# Designing a helical minibinder against a YdhG-like domain

The site on this target, a YdhG-like domain-containing protein from Gammaproteobacteria, mixes aromatic rings, positive charges and exposed loop backbone. A binder has to cover the greasy surfaces without leaving nearby polar groups stripped of water and short of a partner. All structures and effects described here come from prediction, not measurement, and real binding may differ.

Target sequence: MSQQELDAWFAAVPVAQQSTLSALRELVKSLQSDVVEEFKWSRPCYSTARGLFCYLQSTRSHATLGFYHGASLVDPEDLLEGTGKEMRHVKVRDAAACASPAIKALLQQAASQ

Starting binder, 71 residues: VLEEIISLIQKYLILIYKLFIDLEKLQGNKDAAEEKRIIIEFMIQDFEDMIESVIEIIEEDEQKKKSGGNQ

In silico complex, binder last:
Amino acid sequence: MSQQELDAWFAAVPVAQQSTLSALRELVKSLQSDVVEEFKWSRPCYSTARGLFCYLQSTRSHATLGFYHGASLVDPEDLLEGTGKEMRHVKVRDAAACASPAIKALLQQAASQ
Amino acid sequence: VLEEIISLIQKYLILIYKLFIDLEKLQGNKDAAEEKRIIIEFMIQDFEDMIESVIEIIEEDEQKKKSGGNQ
């Protein structure tokens, strides 16, 4: 059920974003052995035993890596955007971003709480 | 088409406002309040994404007119 919705979502994103979102998916799932992937609020959402920590989204022009508690993340390269009280996101424009230490650091912080 | 987009934007803003009111009513129920807060933040972000997409479409249409008008 959730796996079918997830597979459909990743297949339906713009072709230009498919490699980027696939790379982000694998990066997030590889962070820790207890990462759980779910389809919630019409997008892939990720949690650990500590709770929800990130999500993926696709816009018309770019992929998005979002953080439920992004306002509390240490972000020395100022990658985080957003107007919400806590939620922040990073616009991700290609798969090479998965090699970025800054993005990995944000994900590691978010997965830890 | 434009009036329909504006009407949808107004409906989203009204819904966001109602969700903030509901969030205030959930005093002392931290789990339910957190879920409502997540929904509100997603709606705000999705609204901003929609606005960005509309702007991109308008800009692309203007580029096509310039290209067609030059030749």

At the start, the binder meets the target through its second helix. Binder Ile38 and Phe42 lie against the target's Trp41 and Tyr68, while acidic side chains reach the target's Arg43, Arg60, Lys91 and the loop from Thr83 to Met87. Each round makes replacements in the binder, starting from the running best and judged against it.

## The Arg60 edge and the aromatic patch

Round 1 changes Glu48 to His and Glu56 to Tyr, both in the second helix. Glu48 hydrogen-bonds to the target's Thr83, and Glu56 has a salt bridge to target Arg60 and a hydrogen bond to target Ser61. The pair is predicted to weaken binding and is dropped. His48 finds no lasting partner, and Tyr56 merely rests against Arg60 and Ser61. Ring contact probably cannot repay the lost polar bonds.

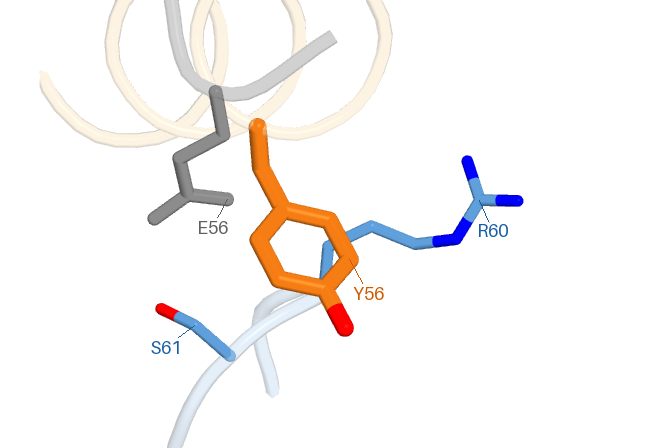
Glu56 to Tyr beside target Arg60 and Ser61, with the old side chain in gray, the new one in orange and target residues in blue. Here and below, any dashes link polar atoms that lie close in one sampled model; the discussion ignores those that don't recur across predictions.

Round 2 changes Phe20 to Tyr and Phe42 to His. Phe20, in the first helix, is off the interface, while Phe42 sits among the target's Trp41, Arg43, Tyr55, Tyr68 and Met87. The modelled interface improves, and this design becomes the running best. His42 keeps those neighbours and adds hydrogen bonds to Arg43 and Tyr68, and binder Ile39 now meets Trp41. Tyr20 stays out of contact. The likely advantage is a flat ring that also satisfies the pocket's polar groups.

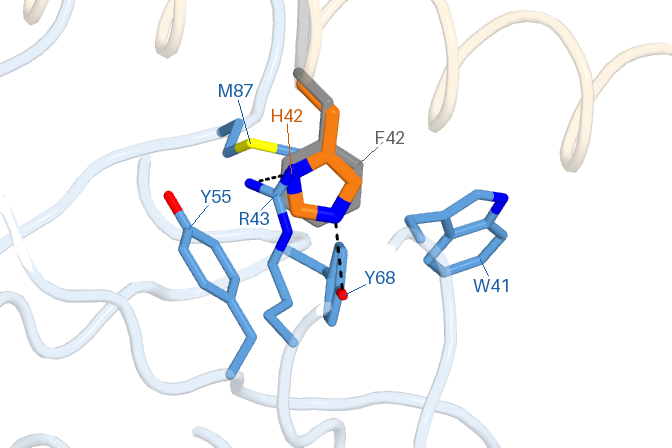
Phe42 to His among target Trp41, Arg43, Tyr55, Tyr68 and Met87.

Round 3 returns His42 to Phe and changes Ile55, which has no target partner, to Lys. His42 hydrogen-bonds to the target's Arg43 and Tyr68. This variant is expected to be a weaker binder and is set aside. Phe42 fills the same pocket without those bonds, and Lys55 reaches nothing. That supports a preference for histidine, although both comparisons include a second replacement.

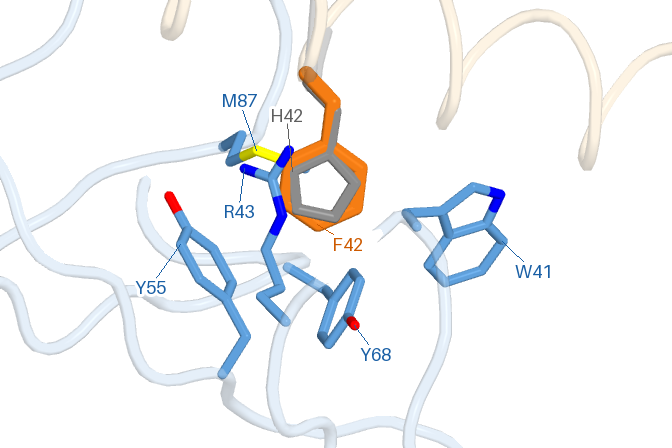
His42 to Phe, with target Trp41, Arg43, Tyr55, Tyr68 and Met87 around it.

## The Gly84 to Met87 loop and the flanking charges

Round 4 changes Glu35 to Lys and Glu41 to Arg. Glu35 grazes the target's Trp41, and Glu41 hydrogen-bonds to the backbone of target Lys85, Glu86 and Met87. The modelled interaction gets much weaker, and the running best stands. The binder can no longer be placed reliably, so new contacts cannot be read. Plausibly, a long cation fits poorly against a loop that accommodates a carboxylate, but either charge reversal could contribute.

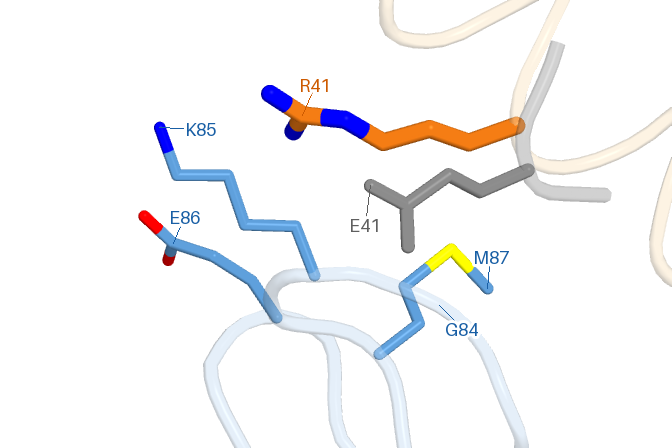
Glu41 to Arg at the target loop of Gly84, Lys85, Glu86 and Met87.

In round 5, Glu52 goes to Lys and Glu60 to Gln. The old residues form salt bridges with the target's Lys91 and Arg60, respectively. Binding is predicted to weaken, so neither is kept. Lys52 puts a positive charge near Lys91, Gln60 holds Arg60 by a hydrogen bond alone, and binder Glu41 loses its packing against target Lys85. Poorer charge matching is the likely cost.

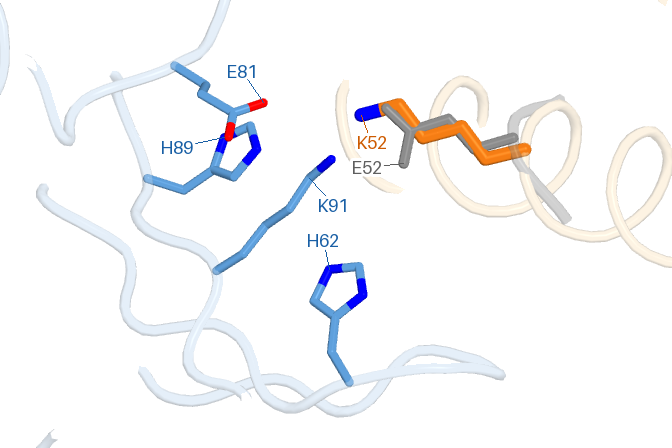
Glu52 to Lys near target His62, Glu81, His89 and Lys91.

Round 6 combines Glu34 to Val, Ile38 to Leu and Glu41 to Tyr. Glu34 skims the target's His69, Ile38 lies against target Trp41 and Tyr68, and Glu41 holds the loop backbone. The modelled interface deteriorates sharply, and the set is discarded. Val34 makes no contact, Leu38 keeps both aromatic partners, and Tyr41 touches only target Met87. Binder His42, Gln45 and Glu48 also lose contacts with target Met87, His89 and Thr83, respectively. The bulky tyrosine may be disturbing this whole side of the interface.

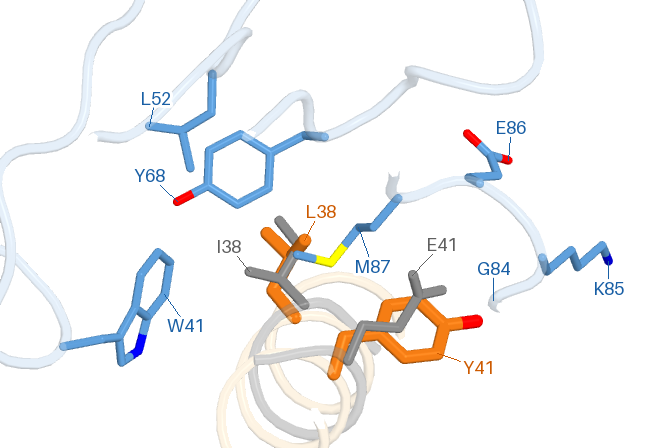
Glu41 to Tyr and Ile38 to Leu, with target Trp41, Leu52, Tyr68 and the Gly84 to Met87 loop.

## Around Tyr68 and His69

Round 7 changes Arg37 to His, Ile38 to Tyr and Asp49 to Ser. Arg37 brushes the target's Glu86, Ile38 meets its Trp41 and Tyr68, and Asp49 rests on its Thr59. A weaker binder is expected, and the running best is unchanged. Tyr38 additionally reaches target Leu52, but His37 loses contact, Ser49 only skims Thr59, and binder Glu52 comes close to the like-charged target Glu81. The extra aromatic contact does not appear to offset the other changes.

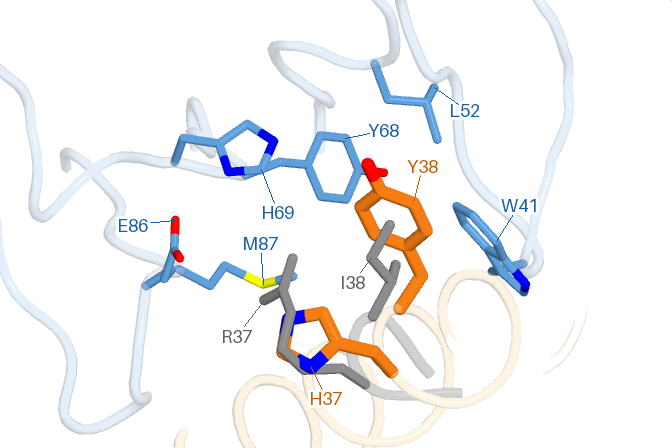
Ile38 to Tyr and Arg37 to His near target Trp41, Leu52, Tyr68, His69, Glu86 and Met87.

Round 8 changes Glu34 to His and Arg37 to Ala, residues that lightly touch the target's His69 and Glu86, respectively. The modelled interaction gets weaker, and both are dropped. Neither new side chain holds on to the target. Such faint contacts explain little, though removing a positive charge near Glu86 may matter here and in round 7.

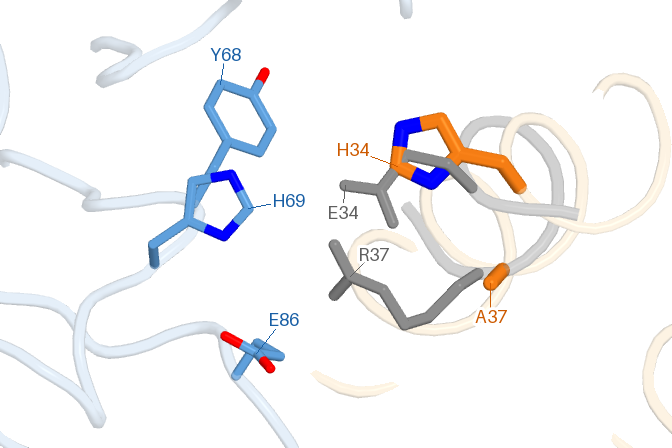
Arg37 to Ala and Glu34 to His beside target Tyr68, His69 and Glu86.

Round 9 brings Ile38 to Tyr, His42 to Glu and Glu56 to Ala. Ile38 and His42 cover the target's aromatic patch, and Glu56 bonds to its Arg60 and Ser61. The set is predicted to weaken binding greatly and is not kept. No dependable arrangement of the complex emerges. Putting a carboxylate in place of the ring among aromatic residues is a plausible cause, but the three effects cannot be separated.

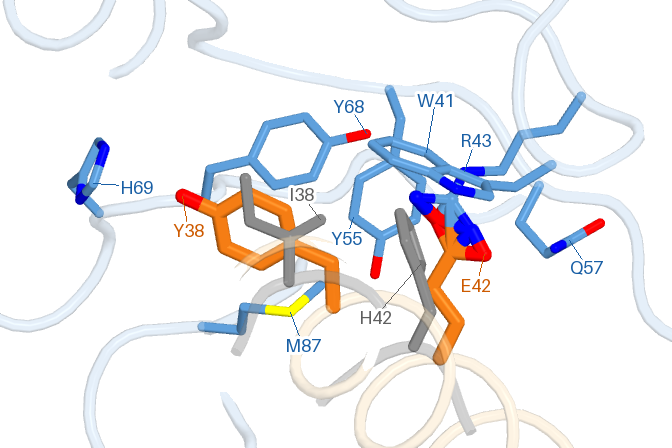
His42 to Glu and Ile38 to Tyr amid target Trp41, Arg43, Tyr55, Gln57, Tyr68, His69 and Met87.

## The binder's outer surface and its acidic contacts

Round 10 changes Ile6 to Arg and Ser7 to Glu, first-helix positions with no stable target contact. Predicted binding is essentially unchanged, and the running best stays. The new residues also remain clear of the target, which probably explains why charges are tolerated here.

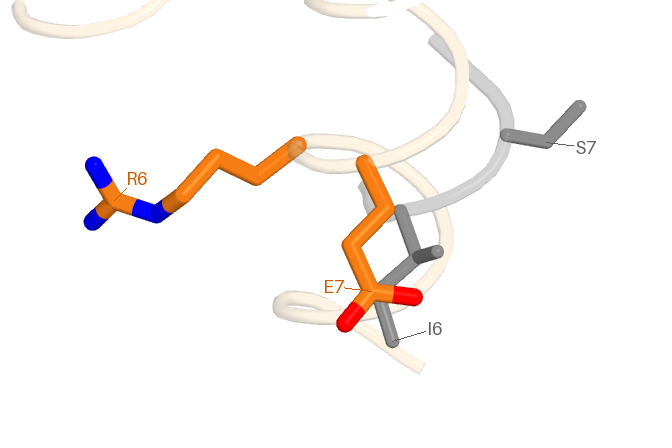
Ile6 to Arg and Ser7 to Glu, with the old binder overlaid on the new pose and no target residue near enough to draw.

Round 11 changes Ile39 to Leu, Glu41 to Asp and Glu60 to Asp. The old residues contact the target's Trp41, loop backbone and Arg60, respectively. The modelled interface is about as good as before, and the set is not adopted. Leu39 and Asp60 keep their partners. Asp41 loses the backbone hydrogen bonds and touches only target Met87, while binder Glu35 gains a salt bridge to target Lys40. Either that bridge compensates or the backbone bonds are dispensable, so rounds 4 and 6 may owe more to bulk or charge than to lost bonds.

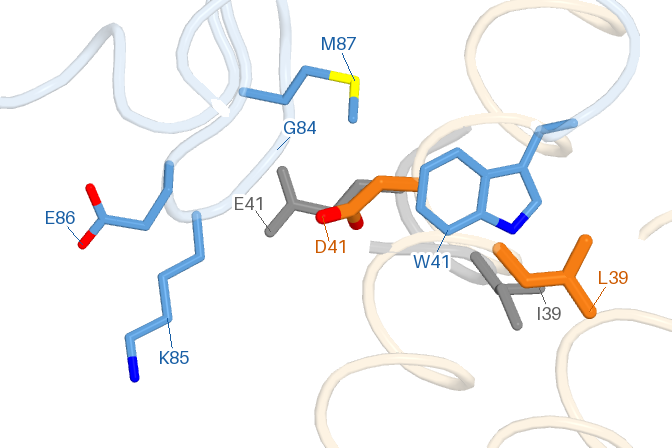
Glu41 to Asp and Ile39 to Leu, with target Trp41 and the Gly84 to Met87 loop.

Round 12 changes Lys30 to Glu in the loop between the helices, and Phe47 to Ile and Lys64 to Arg in the second helix. None has a lasting target contact. The result is expected to be a stronger binder and becomes the running best. The new residues are also off the interface, and binder Glu41 even loses its packing against target Lys85 and its bond to the Glu86 backbone. The contacts do not explain this gain.

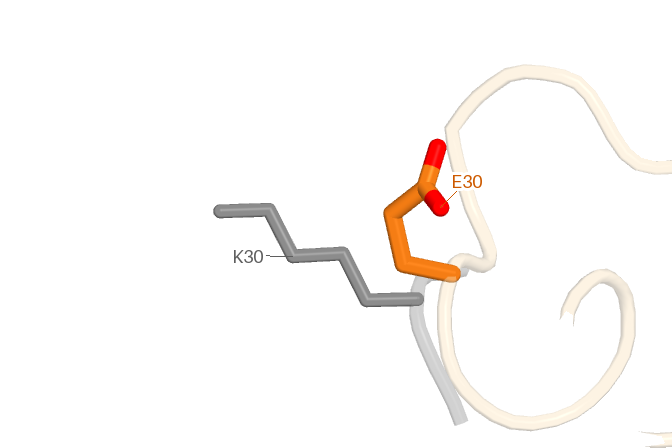
Lys30 to Glu, with no target residue close enough to show.

Round 13 changes Ile6 to Arg, Ile40 to Arg and Asp46 to Glu. Neither isoleucine engages the target, while Asp46 forms a salt bridge with its Arg43. The modelled interaction gets much stronger, and all three are carried forward. Glu46 keeps the bridge and adds a hydrogen bond to target Gln57, probably through its longer reach. The first helix also joins in: binder Glu4 forms a salt bridge with target Arg60, Leu8 rests against that arginine, and Leu19 meets target Trp41. Binder Gln45 loses its packing against target His89. The new arginines touch nothing, but an indirect contribution cannot be excluded.

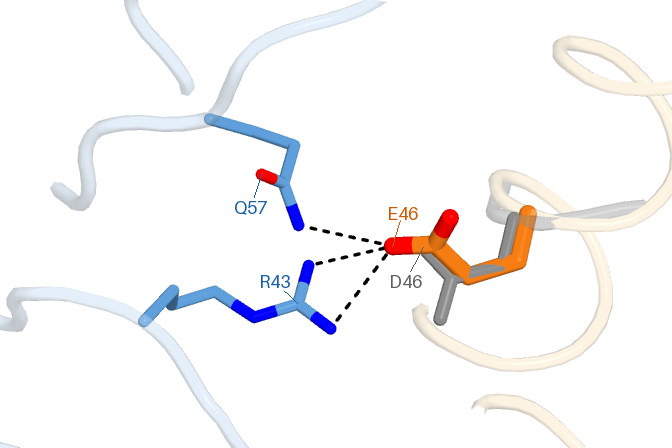
Asp46 to Glu beside target Arg43 and Gln57.

## Both helices around Trp41

Round 14 changes Lys18 to Phe and Ile38 to Ala. Lys18, in the first helix, grazes the target's Ser42, and Ile38 contacts its Trp41 and Tyr68. Predicted binding holds about level, and the running best stays. Phe18 makes no contact, Ala38 still meets both rings, and binder Glu35 gains a salt bridge to target Lys40. A small side chain seems sufficient at position 38 in this setting.

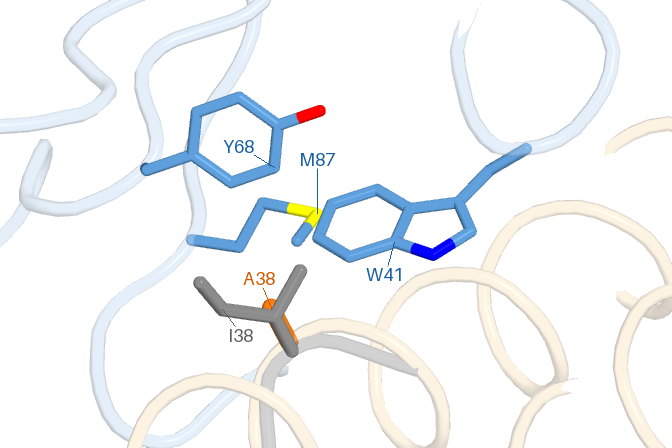
Ile38 to Ala next to target Trp41, Tyr68 and Met87.

Round 15 changes Glu34 to Asp, Lys66 to Leu and Gly69 to Gln. Only Glu34 reaches the target, lightly, at His69; the others lie near the binder's C-terminus. The modelled interaction is much the same, and the set is left behind. None of the new residues makes contact. Binder Arg37 gains a salt bridge to target Glu86, while Leu8 leaves target Arg60 and Glu41 loosens its hold on the target loop. These shifts may roughly cancel.

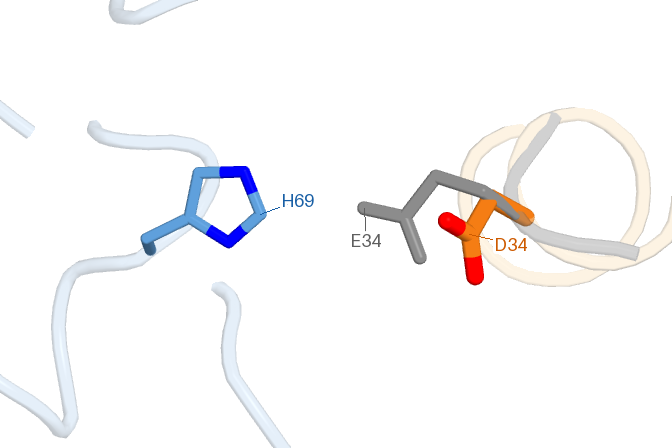
Glu34 to Asp near target His69.

Round 16 changes Leu8 to Gly and Leu19 to Glu. These first-helix leucines lie against the target's Arg60 and Trp41, respectively. A far weaker binder is expected, and both replacements are rejected. Neither new residue reaches the target. Binder Glu4, Asp22 and Arg37 lose contacts with target Arg60, Trp41 and Glu86, respectively, though Gln45 regains packing against target His89. The first helix probably disengages once its nonpolar contacts go, and glycine may also destabilize it.

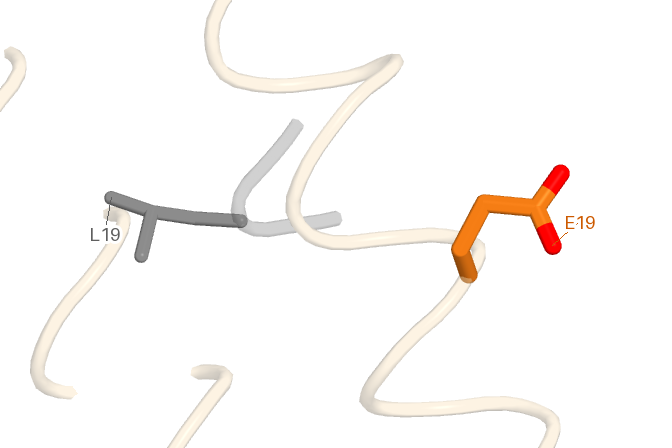
Leu19 to Glu, with the old binder overlaid on the new pose and no target residue within drawing range.

Round 17 changes Leu15 to Phe, Glu35 to Ala and His42 to Arg. Leu15 skims the target's Trp41, Ser42, Arg43 and Gln57, Glu35 rests on its Trp41, and His42 fills the aromatic pocket. The modelled interface deteriorates badly, leaving the running best in place. Arg42 loses target Trp41 and Tyr68 and brings a like charge close to Arg43, the likeliest problem. Phe15 only grazes Arg43, Ala35 loses contact, and binder Leu8 leaves target Arg60. New bonds from binder Glu34 to target His69, and from Arg37 to target Tyr68 and Glu86, apparently cannot compensate.

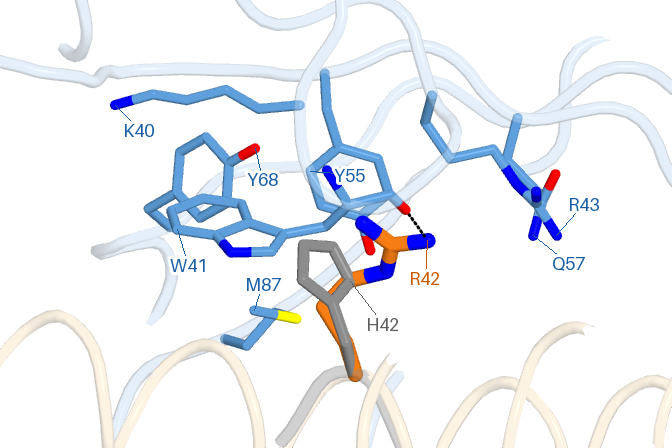
His42 to Arg among target Lys40, Trp41, Arg43, Tyr55, Gln57, Tyr68 and Met87.

## The resulting interface

The best design overall comes from round 13 and includes the replacements from rounds 2 and 12. It is predicted to bind far more strongly than the starting design, with a confidently modelled interface.

Final sequence: VLEEIRSLIQKYLILIYKLYIDLEKLQGNEDAAEEKRIIREHMIQEIEDMIESVIEIIEEDEQRKKSGGNQ

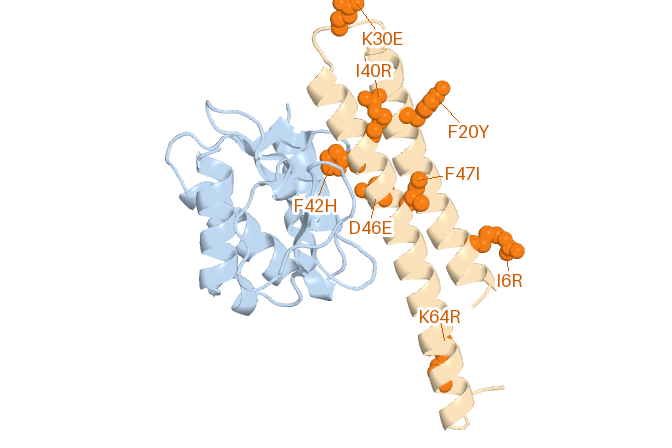
The whole final complex, with the target in pale blue, the binder in pale orange and side chains that differ from the start as orange spheres.

The predictions favor a ring that can hydrogen-bond at binder position 42, with histidine reaching the target's Arg43 and Tyr68. They also favor nonpolar cover for target Trp41 from binder positions 19, 38 and 39, although position 38 tolerates alanine. Binder Leu8 and Leu19 appear to keep the first helix engaged.

Around that core, the favored partners are mostly acidic: binder Glu46 for target Arg43 and Gln57, Glu48 for Thr83, Glu52 for Lys91, and Glu4, Glu56 and Glu60 for Arg60. Binder position 41 suits glutamate or aspartate beside the target loop, and Arg37 is worth keeping near target Glu86.

Every round changes several residues, so these preferences are inferences. With that limit, the predictions argue against a charged side chain at binder position 42, arginine or tyrosine at 41, a positive charge facing target Lys91, and removal of the first helix's contacting leucines.